The target is the ribosomal silencing factor RsfS from a Gammaproteobacteria bacterium. Its binding site spans the face of a β-sheet, the neighbouring loops and a helical stretch near the C-terminus.

Target sequence: MSKTAKPRQRPEEALIELVVDVLDDLKAEAITCLDVRHLTSVTDAMIIANGRSARHVRGIADALVERCKENDHRPIGVEGEDGGHWILIDLAYVVVHVMQPTVREFYDLEKLWDIERLEDAEEFF

The starting design is a 76-residue minibinder that meets this site with two helices: SLEEELRRIESMLEFLGAVRKVYAKARAEAEEELAKAPSGELKTDIRIFSYLIRFVDEEIEQLKRLRDEVRRRIAQ

In silico complex, binder last:
């Protein structure tokens, strides 16, 4: 078996790729990945995606949890899984929000975290 | 330099403090609405914002410890 040397992928990048792949497979919409490593050290990325209905949101979240467990990324926290408007999945390196569009628009979490520089963070105040 | 590092830490603390305030306000508003009528969705929102506040508070405490260490090094 011939294997070419590749740049080593950091563990958080592999998890981000896995999460995005699952979201795409399950037809999640408006997938946004925010790199928050410059803003906090607790997690590396925030990923936000739309489900079209309560059932679709639950289906995406269920599939994500299952696929992450299969790849040795057991969630350390899940909130809202018995509902369908907003489910949070904490994978340590990545925090995932699966939301219906109205809920996502109402809370607008990504604007809060989509700051590219510390100077912009200071301006936010 | 240590002074530059300190300024960066203090800026991150200000940013995370603002994030925490936004989350706490959203939680408080959901709590006010829940008090008016039962809602499973509002209970979920409150739990998620509580989770997010713990997330931010953990980082704030970590940065405060780092800030204090950097301040000690500057004072030496």
């Amino acid at each position: 078996m011939s294997k070419t040397a590749k740049p080593r992928q950091r563990p958080e990048e592999a998890l981000i790729e896995l999460v995005v792949d699952v979201l795409d497979d399950l037809k999640a919409e408006a997938i946004t990945c925010l790199d928050v490593r410059h803003l906090t050290s607790v997690t590396d990325a925030m990923i936000i995606a739309n489900g079209r209905s309560a059932r679709h949101v639950r289906g995406i979240a269920d599939a994500l949890v299952e696929r992450c467990k299969e790849n040795d990324h057991r969630p350390i926290g899940v909130e809202g899984e018995d509902g369908g408007h907003w489910i949070l999945i904490d994978l340590a390196y990545v925090v995932v929000h699966v939301m219906q569009p109205t809920v996502r628009e109402f809370y607008d979490l990504e604007k809060l975290w989509d700051i590219e520089r510390l100077e912009d963070a200071e301006e936010f105040f | 330099s240590l002074e530059e590092e300190l300024r960066r830490i203090e800026s991150m603390l200000e940013f995370l403090g603002a994030v925490r305030k936004v989350y706490a306000k959203a939680r408080a508003e959901a709590e006010e609405e829940l008090a008016k009528a039962p809602s499973g969705e509002l209970k979920t929102d409150i739990r998620i914002f509580s989770y997010l506040i713990r997330f931010v508070d953990e980082e704030i405490e970590q940065l405060k410890r780092l800030r204090d260490e950097v301040r000690r090094r500057i004072a030496q």

Nothing here has been tested at the bench, so structures and effects on binding are all computed. Each trial modifies the current lead, initially the starting design, and is compared with it.

## Trial 1: positions 14, 47 and 59

The substitutions are p.Glu14Phe/p.Arg47Lys/p.Glu59Leu. Binder Glu14 has no steady contact, Arg47 forms a salt bridge with target Glu79, and Glu59 lies along the target's Thr40–Val42 loop, hydrogen-bonding to Ser41. The binder is predicted to bind far worse.

The pose shifts: Phe14 meets target Leu118, Lys47 touches Glu79 without the salt bridge, and Leu59 leaves the loop for Asp44. Losing the polar anchors is a plausible cause, though the three effects cannot be separated.

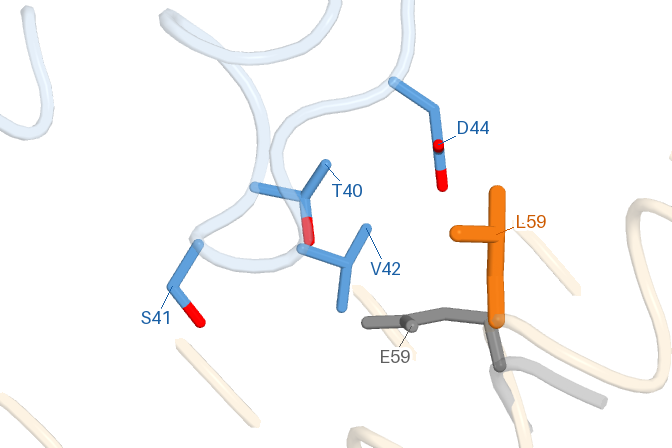
Binder p.Glu59Leu near target Thr40, Ser41, Val42 and Asp44, with the old side chain gray, the new one orange and target residues blue. Only one of the repeated predictions is pictured each time, with dashes for its possible hydrogen bonds; the text counts only contacts that most of the models share.

## Trial 2: positions 45, 48 and 62

Next comes p.Asp45Leu/p.Ile48Asn/p.Gln62His. Binder Asp45 hydrogen-bonds to target His85 and Tyr107, Ile48 rests against Trp86 and Leu88, and Gln62 grazes Ser41. Computed binding is much weaker.

Leu45 touches target Trp86 and Tyr107 but cannot hydrogen-bond, while Asn48 bonds to the Trp86 backbone and gives up Leu88. His62 still only grazes Ser41. Polar and apolar groups seem to have been swapped the wrong way round.

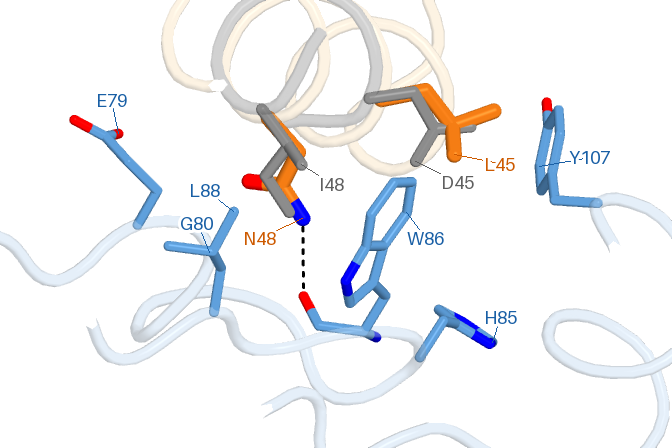
Binder p.Ile48Asn and p.Asp45Leu among target Glu79, His85, Trp86, Leu88 and Tyr107.

## Trial 3: positions 41 and 59

In p.Glu41Ala/p.Glu59Ile, the binder changes Glu41, which touches target His85 and shares a backbone hydrogen bond with it, and Glu59, the partner of Ser41. The modelled target is engaged far less well than by the current lead.

No reliable placement emerges, so there are no new contacts to read. Isoleucine, like leucine, cannot supply side-chain hydrogen bonds to the loop, but Ala41 may also contribute.

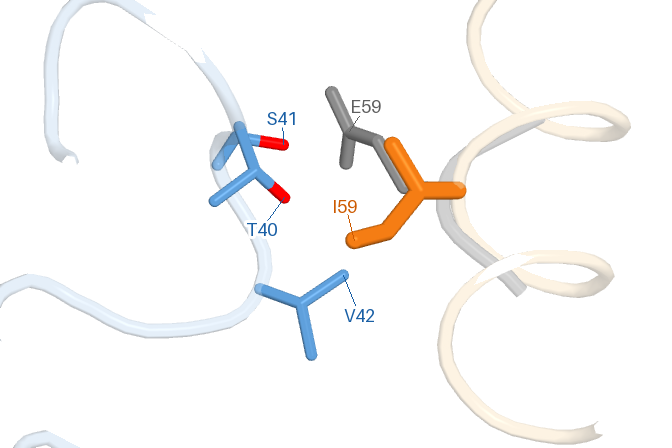
Binder p.Glu59Ile, laid onto the earlier design's pose, beside target Thr40, Ser41 and Val42.

## Trial 4: position 59

On its own, p.Glu59Asp shortens the binder's acidic side chain at the target's Thr40–Val42 loop. The prediction is that it binds better, and it becomes the current lead.

Asp59 keeps the hydrogen bonds to the side chain and backbone of target Ser41 and adds one to Thr40. The shorter, less flexible carboxylate probably fits the loop's donors more closely.

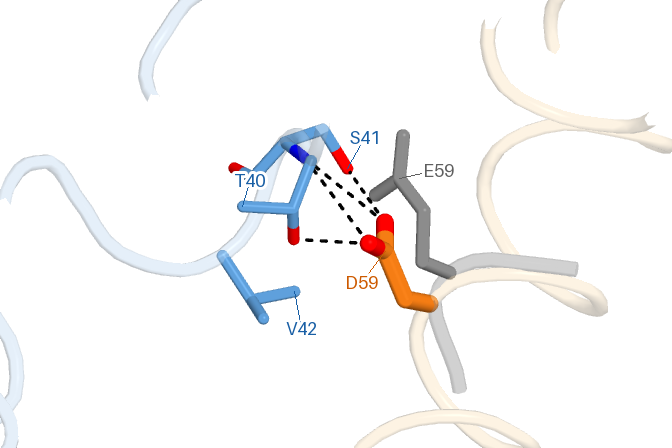
Binder p.Glu59Asp with target Thr40, Ser41 and Val42.

## Trial 5: positions 25 and 49

Here we have p.Lys25Arg/p.Phe49Leu. Binder Lys25 makes no lasting contact, whereas Phe49 sits against target Trp86 and Tyr107. The calculation gives weaker binding.

Arg25 also stays clear of the target, and Leu49 keeps both aromatic neighbours. I suspect leucine fills the space between them less well than a flat ring, although the pairing leaves that unproven.

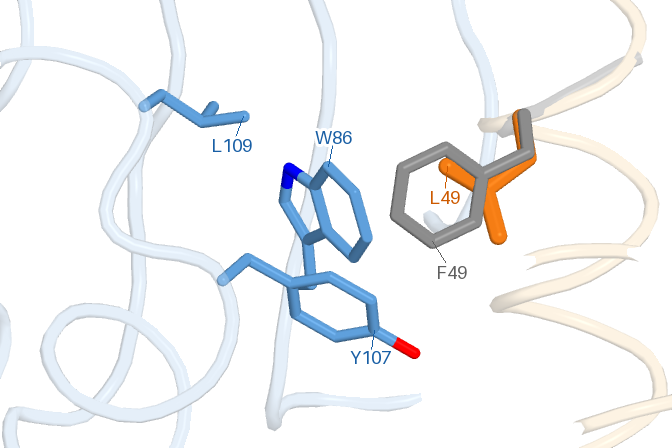
Binder p.Phe49Leu near target Trp86, Tyr107 and Leu109.

## Trial 6: position 44

The substitution p.Thr44Ile replaces a binder threonine that leans on target His85. With it in place, the target is predicted to be engaged about as well as before, and the current lead stays.

Ile44 retains His85 and also reaches target Asp82. An apolar group presumably gains little by touching a carboxylate.

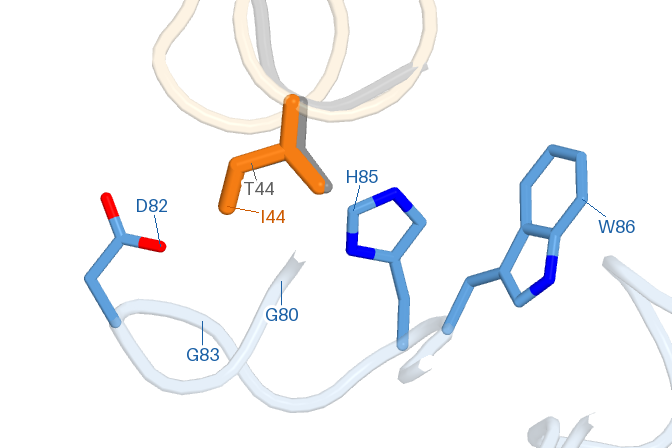
Binder p.Thr44Ile near target Asp82, His85 and Trp86.

## Trial 7: position 29

With p.Glu29Ser, the binder loses a charge on its first helix that has no regular partner on the target. It is expected to bind essentially no differently, and the change is not kept.

Ser29 finds no partner either, which fits a position outside the interface.

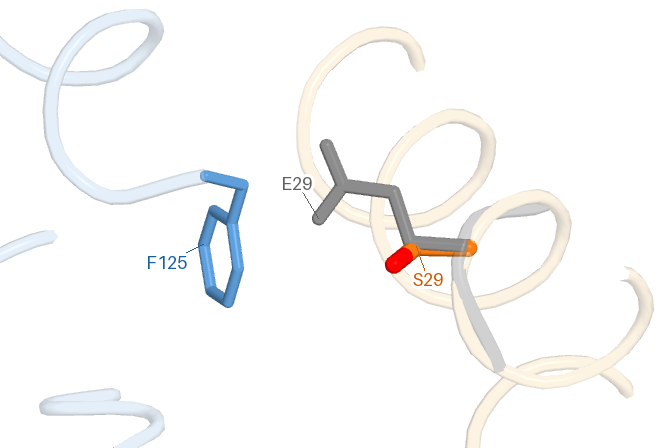
Binder p.Glu29Ser, with target Phe125 drawn.

## Trial 8: position 49

In p.Phe49Ser, a small polar side chain replaces the binder ring lying against target Trp86 and Tyr107. Computed binding is far weaker.

Ser49 holds neither residue. Binder Asp45 also loses Trp86, and Glu41 loses its backbone bond to His85, although Gln62 gains a bond to Ser41. This single change suggests that the bulk of Phe49 supports the surrounding patch, consistent with the leucine result.

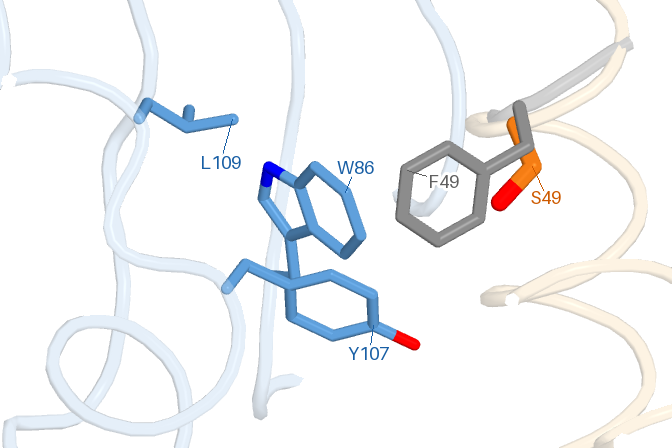
Binder p.Phe49Ser near target Trp86, Tyr107 and Leu109.

## Trial 9: position 45

The substitution p.Asp45Glu lengthens the binder side chain that hydrogen-bonds to target His85 and Tyr107. The model has the target engaged about as well as by the current lead, which keeps Asp45.

Glu45 preserves those bonds. Binder Ala26 gains contact with Tyr107, while Glu41 loses its backbone bond to His85. Length appears negotiable here provided the polar partners stay satisfied.

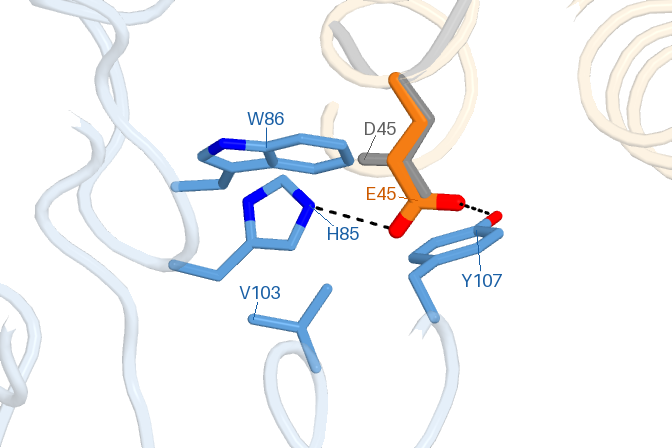
Binder p.Asp45Glu with target His85, Trp86, Val103 and Tyr107.

## Trial 10: position 16

Now p.Leu16Ile alters a binder leucine that only brushes target Leu39, Thr40 and Trp113. The binder is predicted to bind much as before, so Leu16 remains.

Ile16 sits more closely against the same residues, but that extra contact brings no evident benefit.

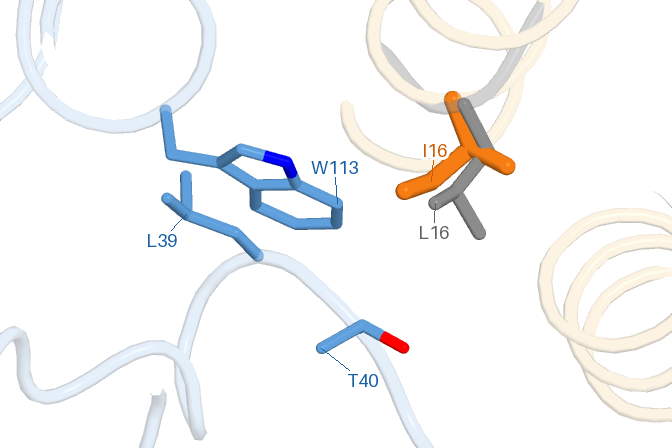
Binder p.Leu16Ile with target Leu39, Thr40 and Trp113.

## Trial 11: positions 12 and 26

The pair p.Met12Lys/p.Ala26His falls on the binder's first helix. In the current lead, Met12 rests on target Leu39 and Thr40, and Ala26 just reaches Tyr107. Computed binding is tighter, and both substitutions are carried forward.

His26 now lies against Tyr107, whereas Lys12 gives up the methionine's contacts and merely skims target His38. The new ring-to-ring contact is the more obvious explanation, but neither change is tested alone.

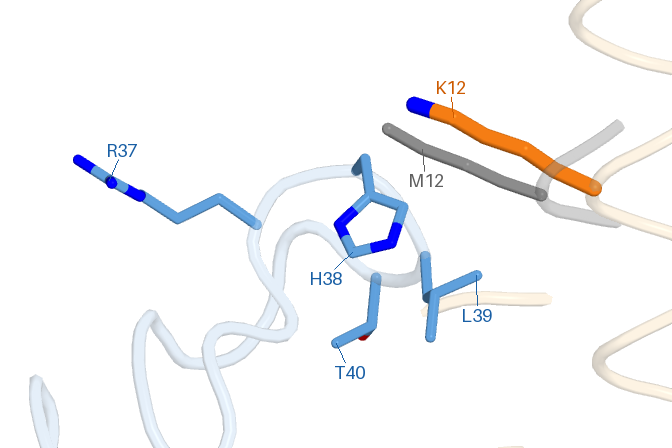
Binder p.Met12Lys near target Arg37, His38, Leu39 and Thr40.

## Trial 12: positions 23 and 47

This trial makes p.Tyr23Phe/p.Arg47Glu. Binder Tyr23 touches target Leu112 and hydrogen-bonds to Trp113, and Arg47 now forms salt bridges with both Glu79 and Asp82. The target is predicted to be engaged less well than by the current lead.

Phe23 keeps Leu112 but lacks the hydroxyl for Trp113. Glu47 loses the salt bridges and puts a negative charge near Glu79. Either change could account for the decline.

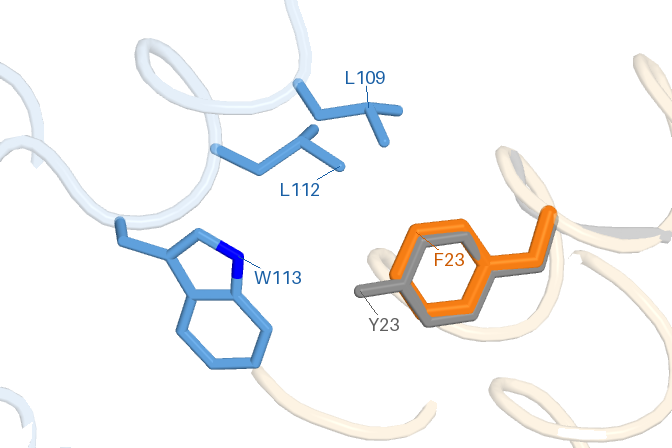
Binder p.Tyr23Phe with target Leu109, Leu112 and Trp113.

## Trial 13: positions 48, 51 and 55

The set p.Ile48His/p.Tyr51Gln/p.Phe55Met faces the target's sheet. Binder Ile48 touches target Glu79, Trp86 and Leu88. Tyr51 covers Gly77, Glu79 and Leu88 and hydrogen-bonds to Asp90, while Phe55 sits on Val42, Thr43 and Val95. The binder is expected to bind far worse.

His48 keeps its neighbours and bonds to the Trp86 backbone, but Gln51 makes only glancing contact and Met55 loses Thr43. Binder Arg47 also loses its bridge to Glu79. The sheet probably needs the broad coverage that aromatic rings give.

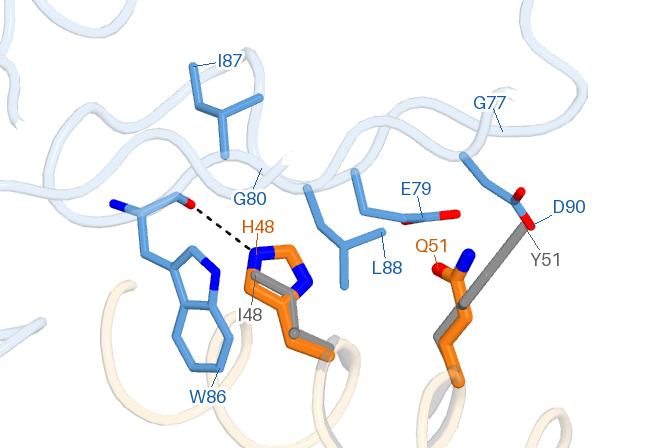
Binder p.Ile48His and p.Tyr51Gln over target Gly77, Glu79, Trp86, Leu88 and Asp90.

## Trial 14: positions 51 and 55

In p.Tyr51Glu/p.Phe55Leu, the binder exchanges the tyrosine bonded to target Asp90 and the phenylalanine resting on Val42, Thr43 and Val95. The calculation gives much weaker binding.

The pose moves. Glu51 touches target Leu88 but brings like charge close to Asp90, and Leu55 scarcely reaches Asp90 and Val95. Repulsion likely compounds the loss of aromatic surface.

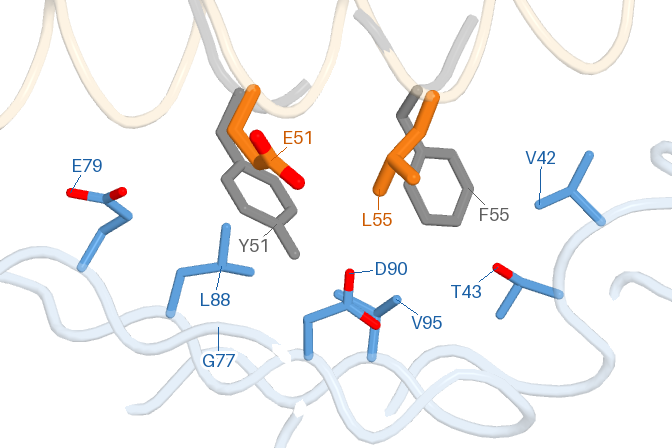
Binder p.Tyr51Glu and p.Phe55Leu near target Val42, Thr43, Glu79, Leu88, Asp90 and Val95.

## Trial 15: positions 16 and 51

The combination p.Leu16Tyr/p.Tyr51Lys changes binder Leu16, at the fringe of target Leu39, Thr40 and Trp113, and Tyr51, spread across the sheet. Modelled engagement is far poorer than with the current lead.

The complex cannot be placed with confidence, so contacts offer no explanation. Lysine might seem suited to target Glu79 and Asp90, but it may not replace the ring's packing, and Tyr16 could be too bulky.

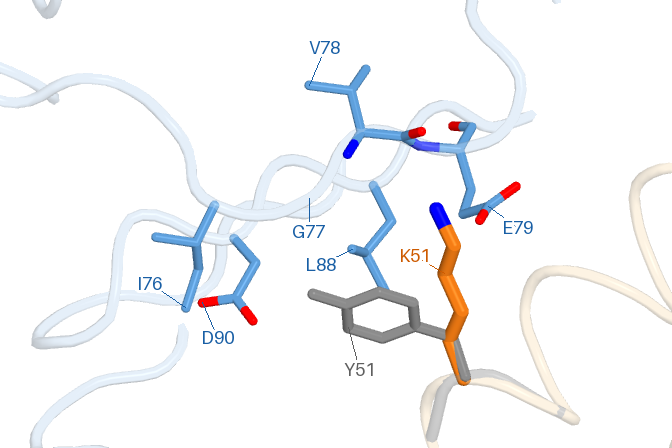
Binder p.Tyr51Lys, laid onto the earlier design's pose, near target Gly77, Glu79, Leu88 and Asp90.

## Trial 16: positions 14, 45 and 62

The substitutions are p.Glu14Phe/p.Asp45Asn/p.Gln62Tyr. Binder Glu14 has no stable partner, Asp45 hydrogen-bonds to target His85 and Tyr107, and Gln62 grazes Ser41. The binder is predicted to bind better, and all three are kept.

Phe14 meets target Ala121 and Glu122, Asn45 maintains the hydrogen bonds without a charge, and Tyr62 settles against Ser41. Binder Ser11, Lys12 and Phe15 gain target Leu118, while Val19 loses Leu112 and Ile48 loses Glu79. A broader interface may explain the gain, but credit cannot be divided. Phe14 also appeared in trial 1, so its company seems to matter.

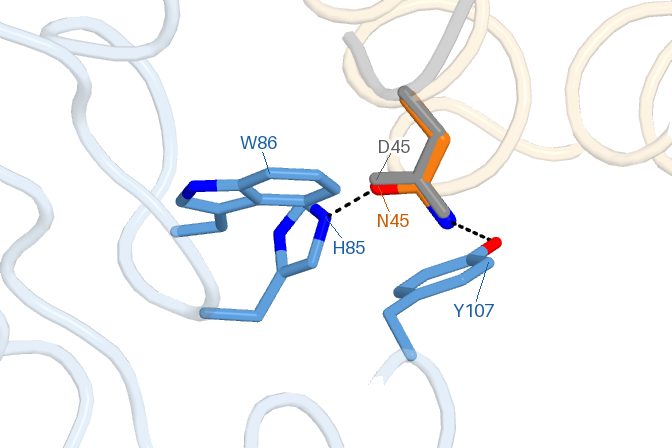
Binder p.Asp45Asn with target His85, Trp86 and Tyr107.

## What the predictions favor

The best design overall comes from trial 16. It carries p.Met12Lys/p.Glu14Phe/p.Ala26His/p.Asp45Asn/p.Glu59Asp/p.Gln62Tyr and is predicted to bind far better than the start, with a confidently modelled interface.

Final sequence: SLEEELRRIESKLFFLGAVRKVYAKHRAEAEEELAKAPSGELKTNIRIFSYLIRFVDEDIEYLKRLRDEVRRRIAQ

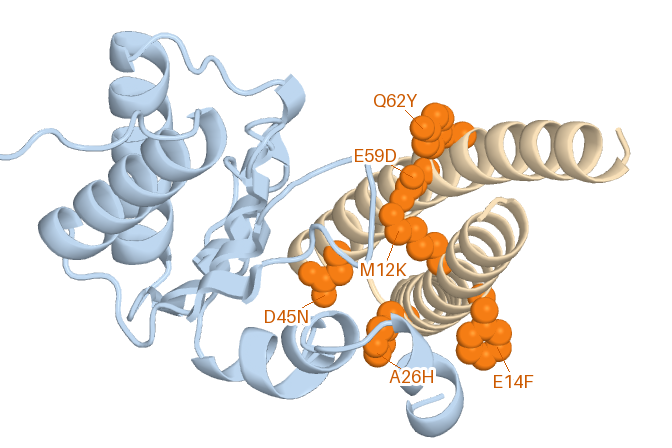
The whole final complex, with the target pale blue, the binder pale orange and side chains that differ from the start as orange spheres.

On the binder's second helix, the predictions favor an aromatic and aliphatic core: Phe49 against target Trp86 and Tyr107, Ile48 and Leu52 over Leu88, Tyr51 reaching Asp90, and Phe55 on Val42 and Val95. Polar anchors flank it. Binder position 45 suits a hydrogen-bonding residue (Asp, Glu or Asn) for target His85 and Tyr107, position 47 an arginine for Glu79 and Asp82, and position 59 a short carboxylate for Thr40 and Ser41.

On the first helix, binder Phe15, Val19, Val22 and Tyr23 cover the target's hydrophobic patch around Leu112 and Trp113. Rings at binder positions 14, 26 and 62 extend the interface in the better designs, while the changes at 29 and 44, and isoleucine at 16, make little predicted difference.

The predictions argue against shrinking the central aromatics, putting apolar residues at 45 or 59, and aiming acids at target Glu79 or Asp90. Of these cautions, only the one for binder Phe49 rests on an isolated substitution, and the others are inferred from combinations.